The target is the ribosomal processing cysteine protease Prp from Proteinivorax, possibly just one domain of the full protein. Its binding site spans two helices, a patch of strands and the neighbouring loops, and the binder is a 65-residue minibinder. All structures and effects on binding described here come from computation, not experiment.

Target sequence: MIKVKILKDGKDFSGYVVKGHSRYADRGNDIVCAGASSLTQTTAITLEKKLNLNLNIEVDDEKGYLRVVYPNNLSPLLQESVNLITEHMLIGLKEIEKQYGQYILVNVIEN

Starting binder sequence: SLDALLDRIEERLRPYGDPRARFVVAAHRRAAREVAGRNERLIREQLETRYEAARRPDFLFFFSR

Folding the sequences together gives this model.
């Protein structure tokens, strides 16, 4: 099972953690893995490359682990863009969870 | 257009064997349509990033093991 924790501080997203393995199908045929990987990894790339954020990223390929922590002193306009990009990821992950809830679990964790 | 970009993402996901890959693409479409009105350019850039990443099979199976 893939477990996604999307971190929120008040109304603003502060990062996310993804860990585990879907085990829906063999490698190369696992659409749950493909969807989760696409949504979570490209969100970090977008924030870093398109919004020029300095993310704190921890990765462990062997354990299937990704932790992304956002900077906490963003301007209101930049924070709004970060929230939009994160919400785009969250909505996509929730759609996958609706059909594949045995293989992926998505939670928003409020502080 | 957003729909043309999403069609390209679906094409890259299809070889991974399950016709239900369209469901994953549909989730991307629904999400993009819900938020694109707030900043369409930023959402298009995020989708372009997903398209480039989908060219890499190792990228798509990060959580499959």
């Amino acid at each position: 099972m893939i477990k996604v924790k999307i971190l929120k501080d008040g109304k603003d997203f502060s990062g996310y953690v993804v860990k585990g393995h879907s085990r829906y199908a063999d490698r190369g045929n696992d659409i749950v893995c493909a969807g989760a990987s696409s949504l979570t990894q490209t969100t970090a790339i977008t924030l870093e490359k398109k919004l020029n954020l300095n993310l704190n990223i921890e990765v462990d390929d062997e354990k299937g682990y990704l932790r992304v922590v956002y900077p906490n002193n963003l301007s209101p306009l930049l924070q709004e863009s970060v929230n939009l990009i994160t919400e785009h990821m969250l909505i996509g992950l929730k759609e996958i969870e609706k059909q594949y809830g045995q293989y992926i679990l998505v939670n928003v964790i409020e502080n | 257009s957003l729909d043309a970009l999403l069609d390209r993402i679906e094409e890259r996901l299809r070889p991974y064997g399950d016709p239900r890959a369209r469901f994953v693409v549909a989730a991307h479409r629904r999400a993009a349509r819900e938020v694109a009105g707030r900043n369409e350019r930023l959402i298009r850039e995020q989708l372009e990033t997903r398209y480039e990443a989908a060219r890499r099979p190792d990228f798509l199976f990060f959580f499959s093991r």

At the start, the binder's second and third helices lie against the target's helices, around target Thr42, His88 and Ile91. Its short fourth helix and tail reach toward the target's loops and strands, where binder Phe63 sits among target Ile2, Val18, Ser37 and Gly64.

## Round 1: position 46

Mutating binder glutamine 46 to histidine gives a predicted gain in binding over the starting design. In the third helix, the glutamine hydrogen bonds to target Thr43, His88 and the backbone of Ile85. Histidine trades these bonds for one to target Thr46, while staying against Ile85 and His88. A flat, polar ring may suit this partly hydrophobic spot better than a flexible amide, although contacts also shift at binder Arg20 and Phe23. His46 is carried forward.

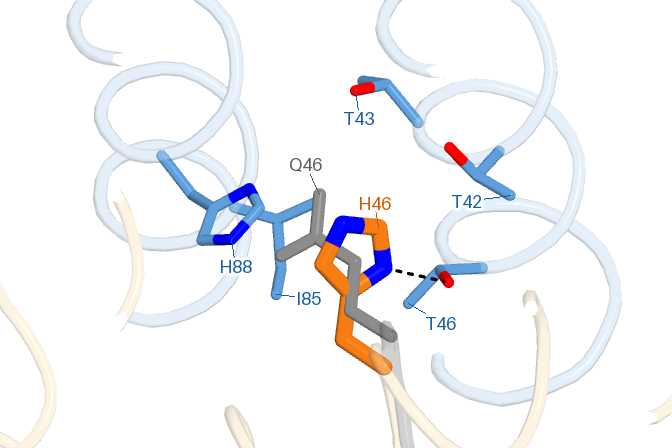
Binder glutamine 46 to histidine near target Thr46, Ile85 and His88, with the old side chain gray, the new one orange and target residues blue. Only one of the repeated predictions is pictured each time, with dashes for its possible hydrogen bonds; the text counts only contacts that most of the models share.

## Round 2: position 62

Changing binder phenylalanine 62 to tyrosine is, in a word, neutral for predicted binding. The phenylalanine, in the tail, rests against target Gln41, Val59 and Asp61, whereas tyrosine only grazes Cys33, Ser37 and Gln41. Binder His46 meanwhile gains a hydrogen bond to target His88, which may offset the looser fit. The best design so far keeps Phe62.

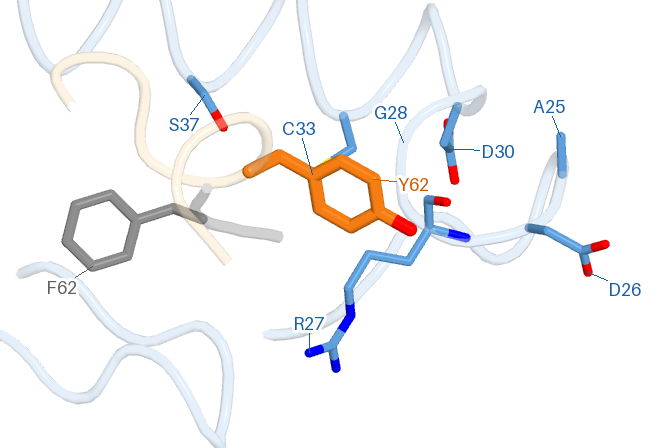
Binder phenylalanine 62 to tyrosine, with target Arg27, Cys33 and Ser37.

## Round 3: position 31

Replacing binder alanine 31 with leucine is expected to reduce affinity sharply. The alanine, in the second helix, lies against target His88 and Ile91, and with leucine the complex can no longer be modelled reliably. The helices probably approach too closely here to admit a larger side chain, even a hydrophobic one. Ala31 stays.

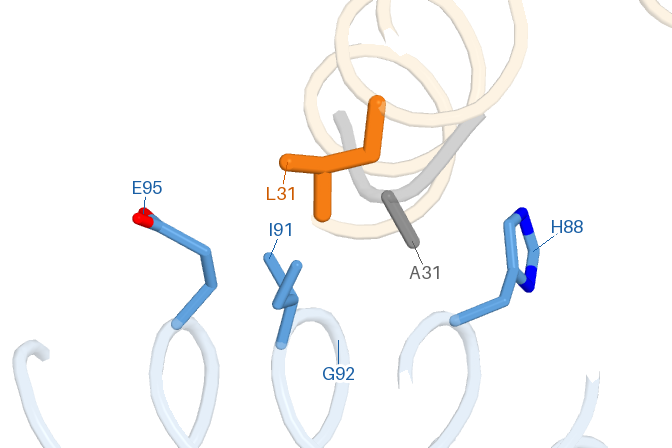
Binder alanine 31 to leucine, with target His88, Ile91 and Gly92.

## Round 4: position 35

With binder valine 35 mutated to alanine, predicted affinity goes down. One turn along from Ala31, the valine spans target Leu84, Glu87 and His88, but alanine reaches only Leu84. The hydrogen bond from binder His28 to target Ser38 also disappears. Valine's branched side chain seems to fill space that a methyl group leaves open, and it is retained.

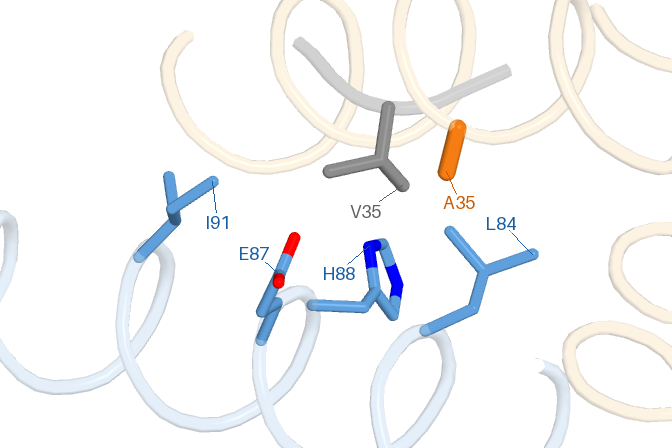
Binder valine 35 to alanine, with target Leu84, Glu87 and His88.

## Round 5: positions 46 and 64

In the variant with binder histidine 46 to asparagine and serine 64 to leucine, the modelled interaction is greatly weakened. No dependable binding arrangement emerges. Asparagine may be too short to span target Thr46, Ile85 and His88 as histidine does. In the tail, leucine lacks the hydroxyl of Ser64, a residue that hydrogen bonds to target Arg27 and lies beside Cys33. Either mutation could be responsible, and neither is kept.

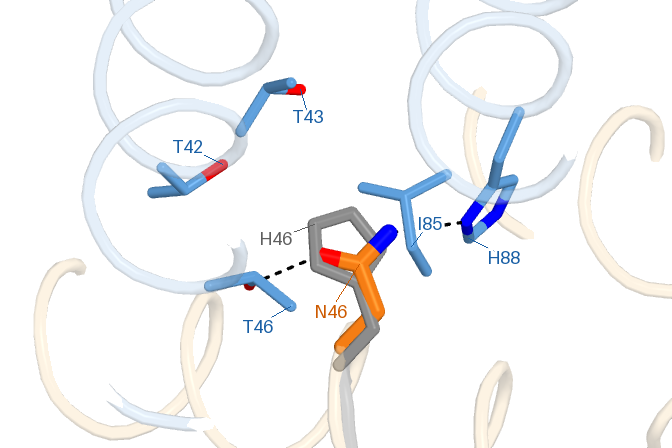
Binder histidine 46 to asparagine, with target Thr46, Ile85 and His88.

## Round 6: position 65

For binder arginine 65 to leucine, the predicted result is a large loss relative to the best design so far. The variant cannot be placed on the target with any certainty. This last residue of the chain contacts target His21 through a backbone hydrogen bond, which leucine could in principle also make, so the contacts do not explain the loss. Arg65 remains.

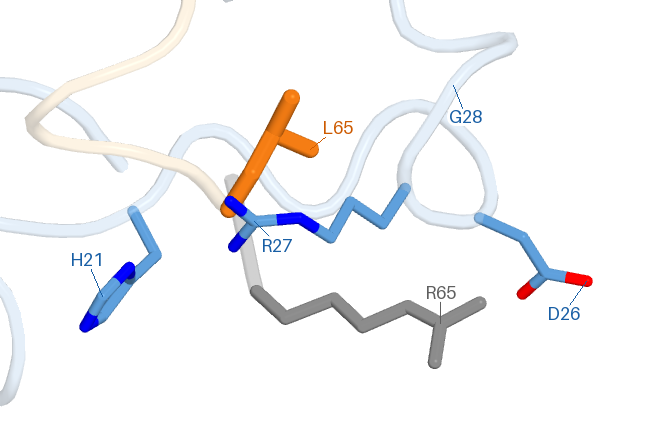
Binder arginine 65 to leucine, laid onto the earlier design's pose, with target His21, Asp26 and Arg27.

## Round 7: positions 39 and 62

Together, binder asparagine 39 to phenylalanine and phenylalanine 62 to histidine are far worse for predicted binding. Asn39, in the loop between the second and third helices, only brushes target Leu84, while Phe62 meets target Gln41, Val59 and Asp61. The variant yields no trustworthy complex. A bulky ring might disturb the loop, or histidine might be too polar beside Val59, but the effects cannot be separated. Both mutations are dropped.

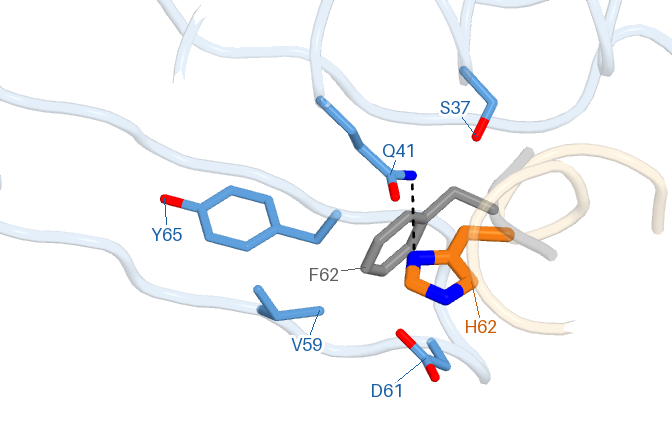
Binder phenylalanine 62 to histidine, with target Gln41, Val59 and Asp61.

## Round 8: position 42

Introducing binder leucine 42 to valine is predicted to cut affinity heavily. The leucine, early in the third helix, nestles against target Ser81 and Ile85, and with valine the binding mode becomes uncertain. Valine is shorter and less favorable in helices, so it may both fall short of Ile85 and unsettle the binder. Leu42 is kept.

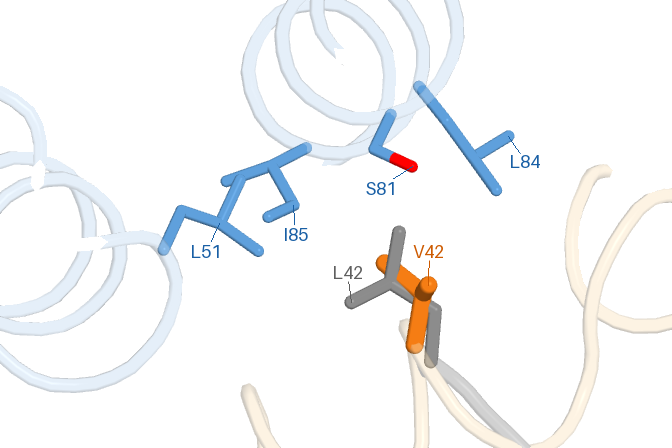
Binder leucine 42 to valine, with target Ser81, Leu84 and Ile85.

## Round 9: positions 31 and 47

Under binder alanine 31 to leucine and leucine 47 to glutamate, computed affinity falls steeply. Again there is no reliable model of the complex. Leu31 has this effect alone in round 3, presumably by crowding target His88 and Ile91. Little can therefore be learned about a charge at position 47, where the third-helix leucine only skims target His88. Neither mutation goes forward.

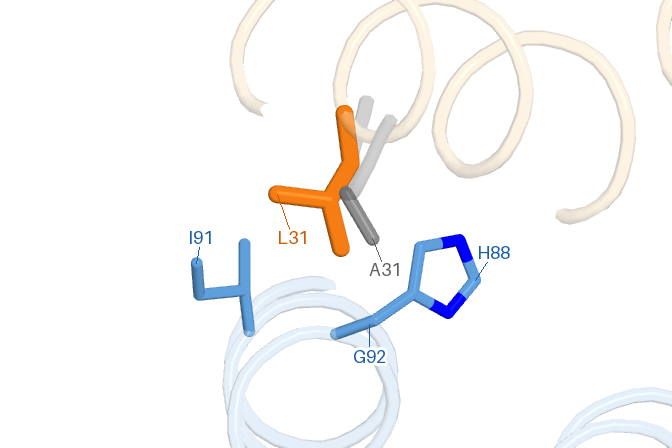
Binder alanine 31 to leucine, laid onto the earlier design's pose, with target His88, Ile91 and Gly92.

## Round 10: position 53

With binder alanine 53 changed to leucine, the predicted interaction is greatly strengthened. The alanine, late in the third helix, has no consistent contact with the target, but leucine reaches target Thr42 and Ile45. Nearby, binder Thr49 gains contact with target Thr42 and a hydrogen bond to Thr46. The longer side chain probably covers hydrophobic surface that alanine leaves unused, and may help seat the helix. Leu53 joins His46 in the best design so far.

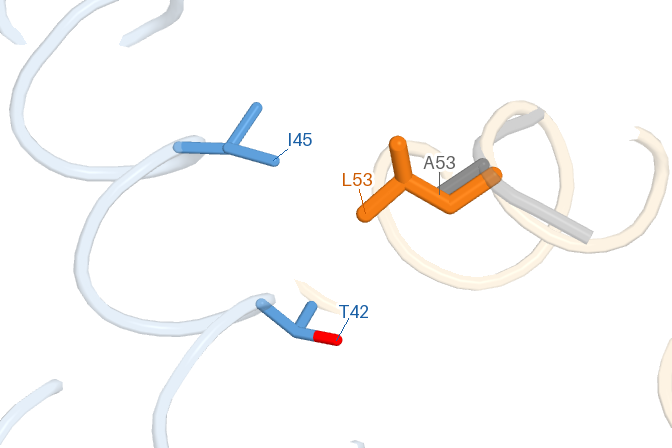
Binder alanine 53 to leucine, with target Thr42 and Ile45.

## Round 11: positions 27 and 61

Combining binder alanine 27 to leucine with phenylalanine 61 to aspartate gives a predicted loss against the best design so far. In the second helix, Ala27 touches target Ile96, and leucine adds Gly35 and Glu95. In the fourth helix, aspartate keeps the phenylalanine's contact with target Arg27 and adds a hydrogen bond to the backbone of Gly28.

Despite these additions, binder Phe23 loses target Gly35, and binder His28 loses its packing against target Ser38. Leu27 may be wedging the second helix away, though neither mutation is tested alone. The pair is discarded.

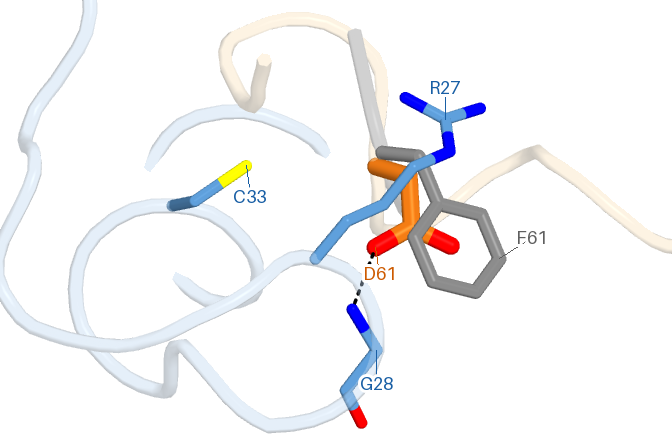
Binder phenylalanine 61 to aspartate, with target Arg27, Gly28 and Cys33.

## Round 12: position 20

Mutating binder arginine 20 to serine is much worse for predicted binding. From the second helix, the arginine stretches along target Gly28, Asn29, Ile31 and Ala34 and hydrogen bonds to the Gly28 backbone. Serine makes no lasting contact, and binder Phe23 and His28 lose some of theirs. Arginine's length and polar tip appear to anchor this end of the helix, so it stays.

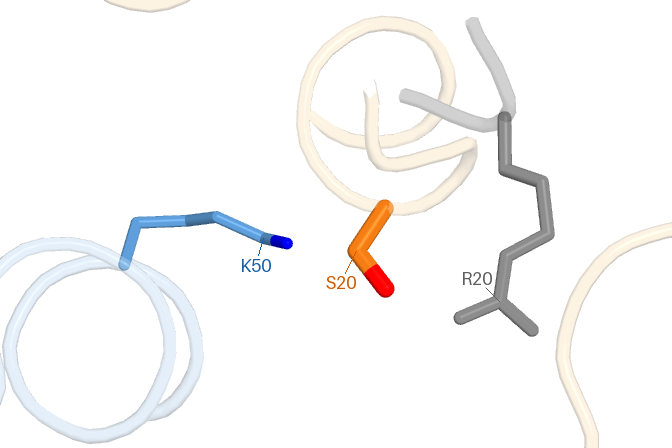
Binder arginine 20 to serine, with the old binder laid onto the new pose and target Lys50 drawn.

## Round 13: positions 49 and 63

Incorporating binder threonine 49 to glutamine and phenylalanine 63 to leucine is expected to lower affinity substantially. In the third helix, glutamine keeps target Ile45 and reaches Lys50, but gives up the threonine's contact with Thr42 and hydrogen bond to Thr46. In the tail, leucine still sits among target Ile2, Val18 and Gly64, but the backbone bond to Ser22 gives way to bonds with His21 and Ser37. A poorer fit at either site could account for the loss, and both mutations are set aside.

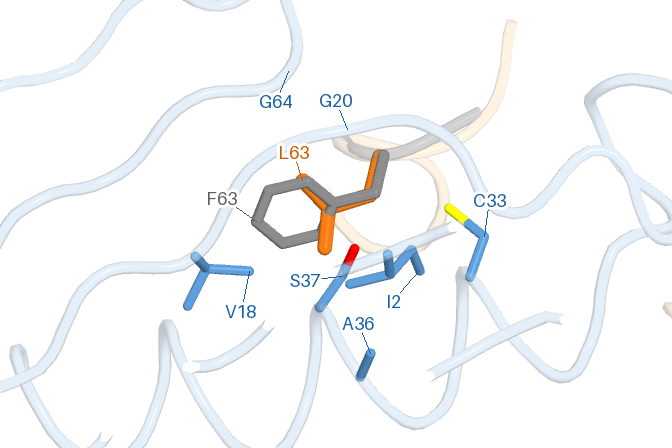
Binder phenylalanine 63 to leucine, with target Ile2, Val18, Ser37 and Gly64.

## Round 14: positions 50 and 61

With binder arginine 50 to leucine and phenylalanine 61 to aspartate, predicted affinity goes up. Arg50, in the third helix, hydrogen bonds to target Ser38 and Thr42, which leucine only lightly touches. Binder Asp61 stays against target Arg27, adds a backbone hydrogen bond to it, and bonds to the Gly28 backbone.

A negative charge plausibly suits the surroundings of target Arg27, and leucine may spare the cost of burying an arginine. Since Asp61 also appears in the weaker variant of round 11, neither mutation can take sole credit. Both are carried forward.

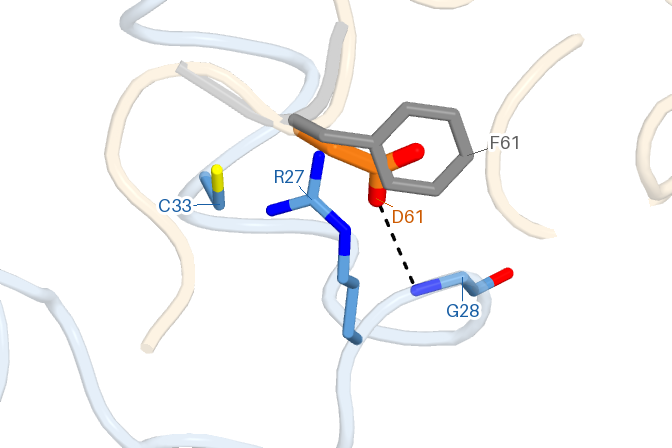
Binder phenylalanine 61 to aspartate, with target Arg27, Gly28 and Cys33.

## Round 15: position 43

In the binder isoleucine 43 to valine variant, the modelled interaction is preserved. The isoleucine, in the third helix, leans on target Leu84, and the shorter valine just reaches it. Binder Leu53 also regains contact with target Thr42. Close packing seems to matter less here than at neighbouring Leu42. The best design so far retains Ile43.

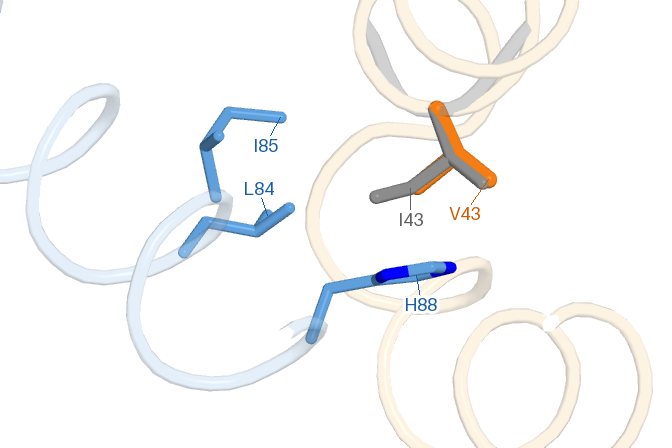
Binder isoleucine 43 to valine, with target Leu84, Ile85 and His88.

## Round 16: positions 50 and 61

For binder leucine 50 to methionine with aspartate 61 to asparagine, the prediction is parity with the best design so far. Methionine makes fuller contact with target Thr42, while asparagine stays beside target Arg27 but loses the hydrogen bonds to it and to Gly28. These effects may cancel, or both positions may simply tolerate conservative changes. Neither mutation is adopted.

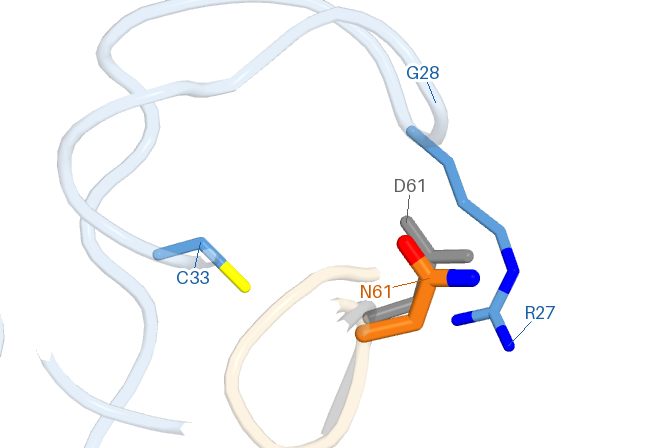
Binder aspartate 61 to asparagine, with target Arg27, Gly28 and Cys33.

## The resulting design

The best design overall comes from round 14 and carries glutamine 46 to histidine, arginine 50 to leucine, alanine 53 to leucine and phenylalanine 61 to aspartate. Its interface is modelled with confidence, and it is predicted to bind far better than the starting design.

Final binder sequence: SLDALLDRIEERLRPYGDPRARFVVAAHRRAAREVAGRNERLIREHLETLYELARRPDFLDFFSR

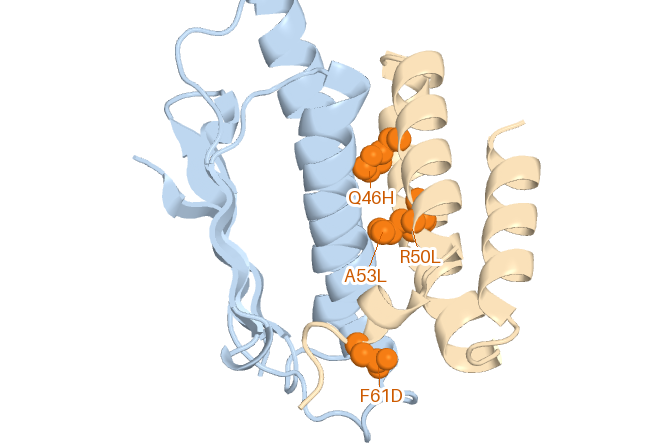
The final complex, with the target pale blue, the binder pale orange and the side chains that differ from the start as orange spheres.

## What the target wants

Along the binder's second helix, the predictions favor a long arginine at 20 to reach the target's Gly28 loop, a small alanine at 31, and valine at 35 against target Leu84 and His88. Along the third, they favor leucine at 42 beside target Ile85, histidine at 46 between target Thr46 and His88, and leucine at 53 over target Ile45. Binder position 43 accepts isoleucine or valine.

With less certainty, because they are tested only in pairs, the predictions favor a hydrophobic residue at binder position 50 together with aspartate or asparagine at 61, and keeping Ala27, Thr49, Phe63 and Ser64. Position 62 accepts phenylalanine or tyrosine.

The changes they most clearly disfavor in the binder are added bulk at 31, shorter side chains at 20, 35 and 42, and leucine in place of the terminal Arg65.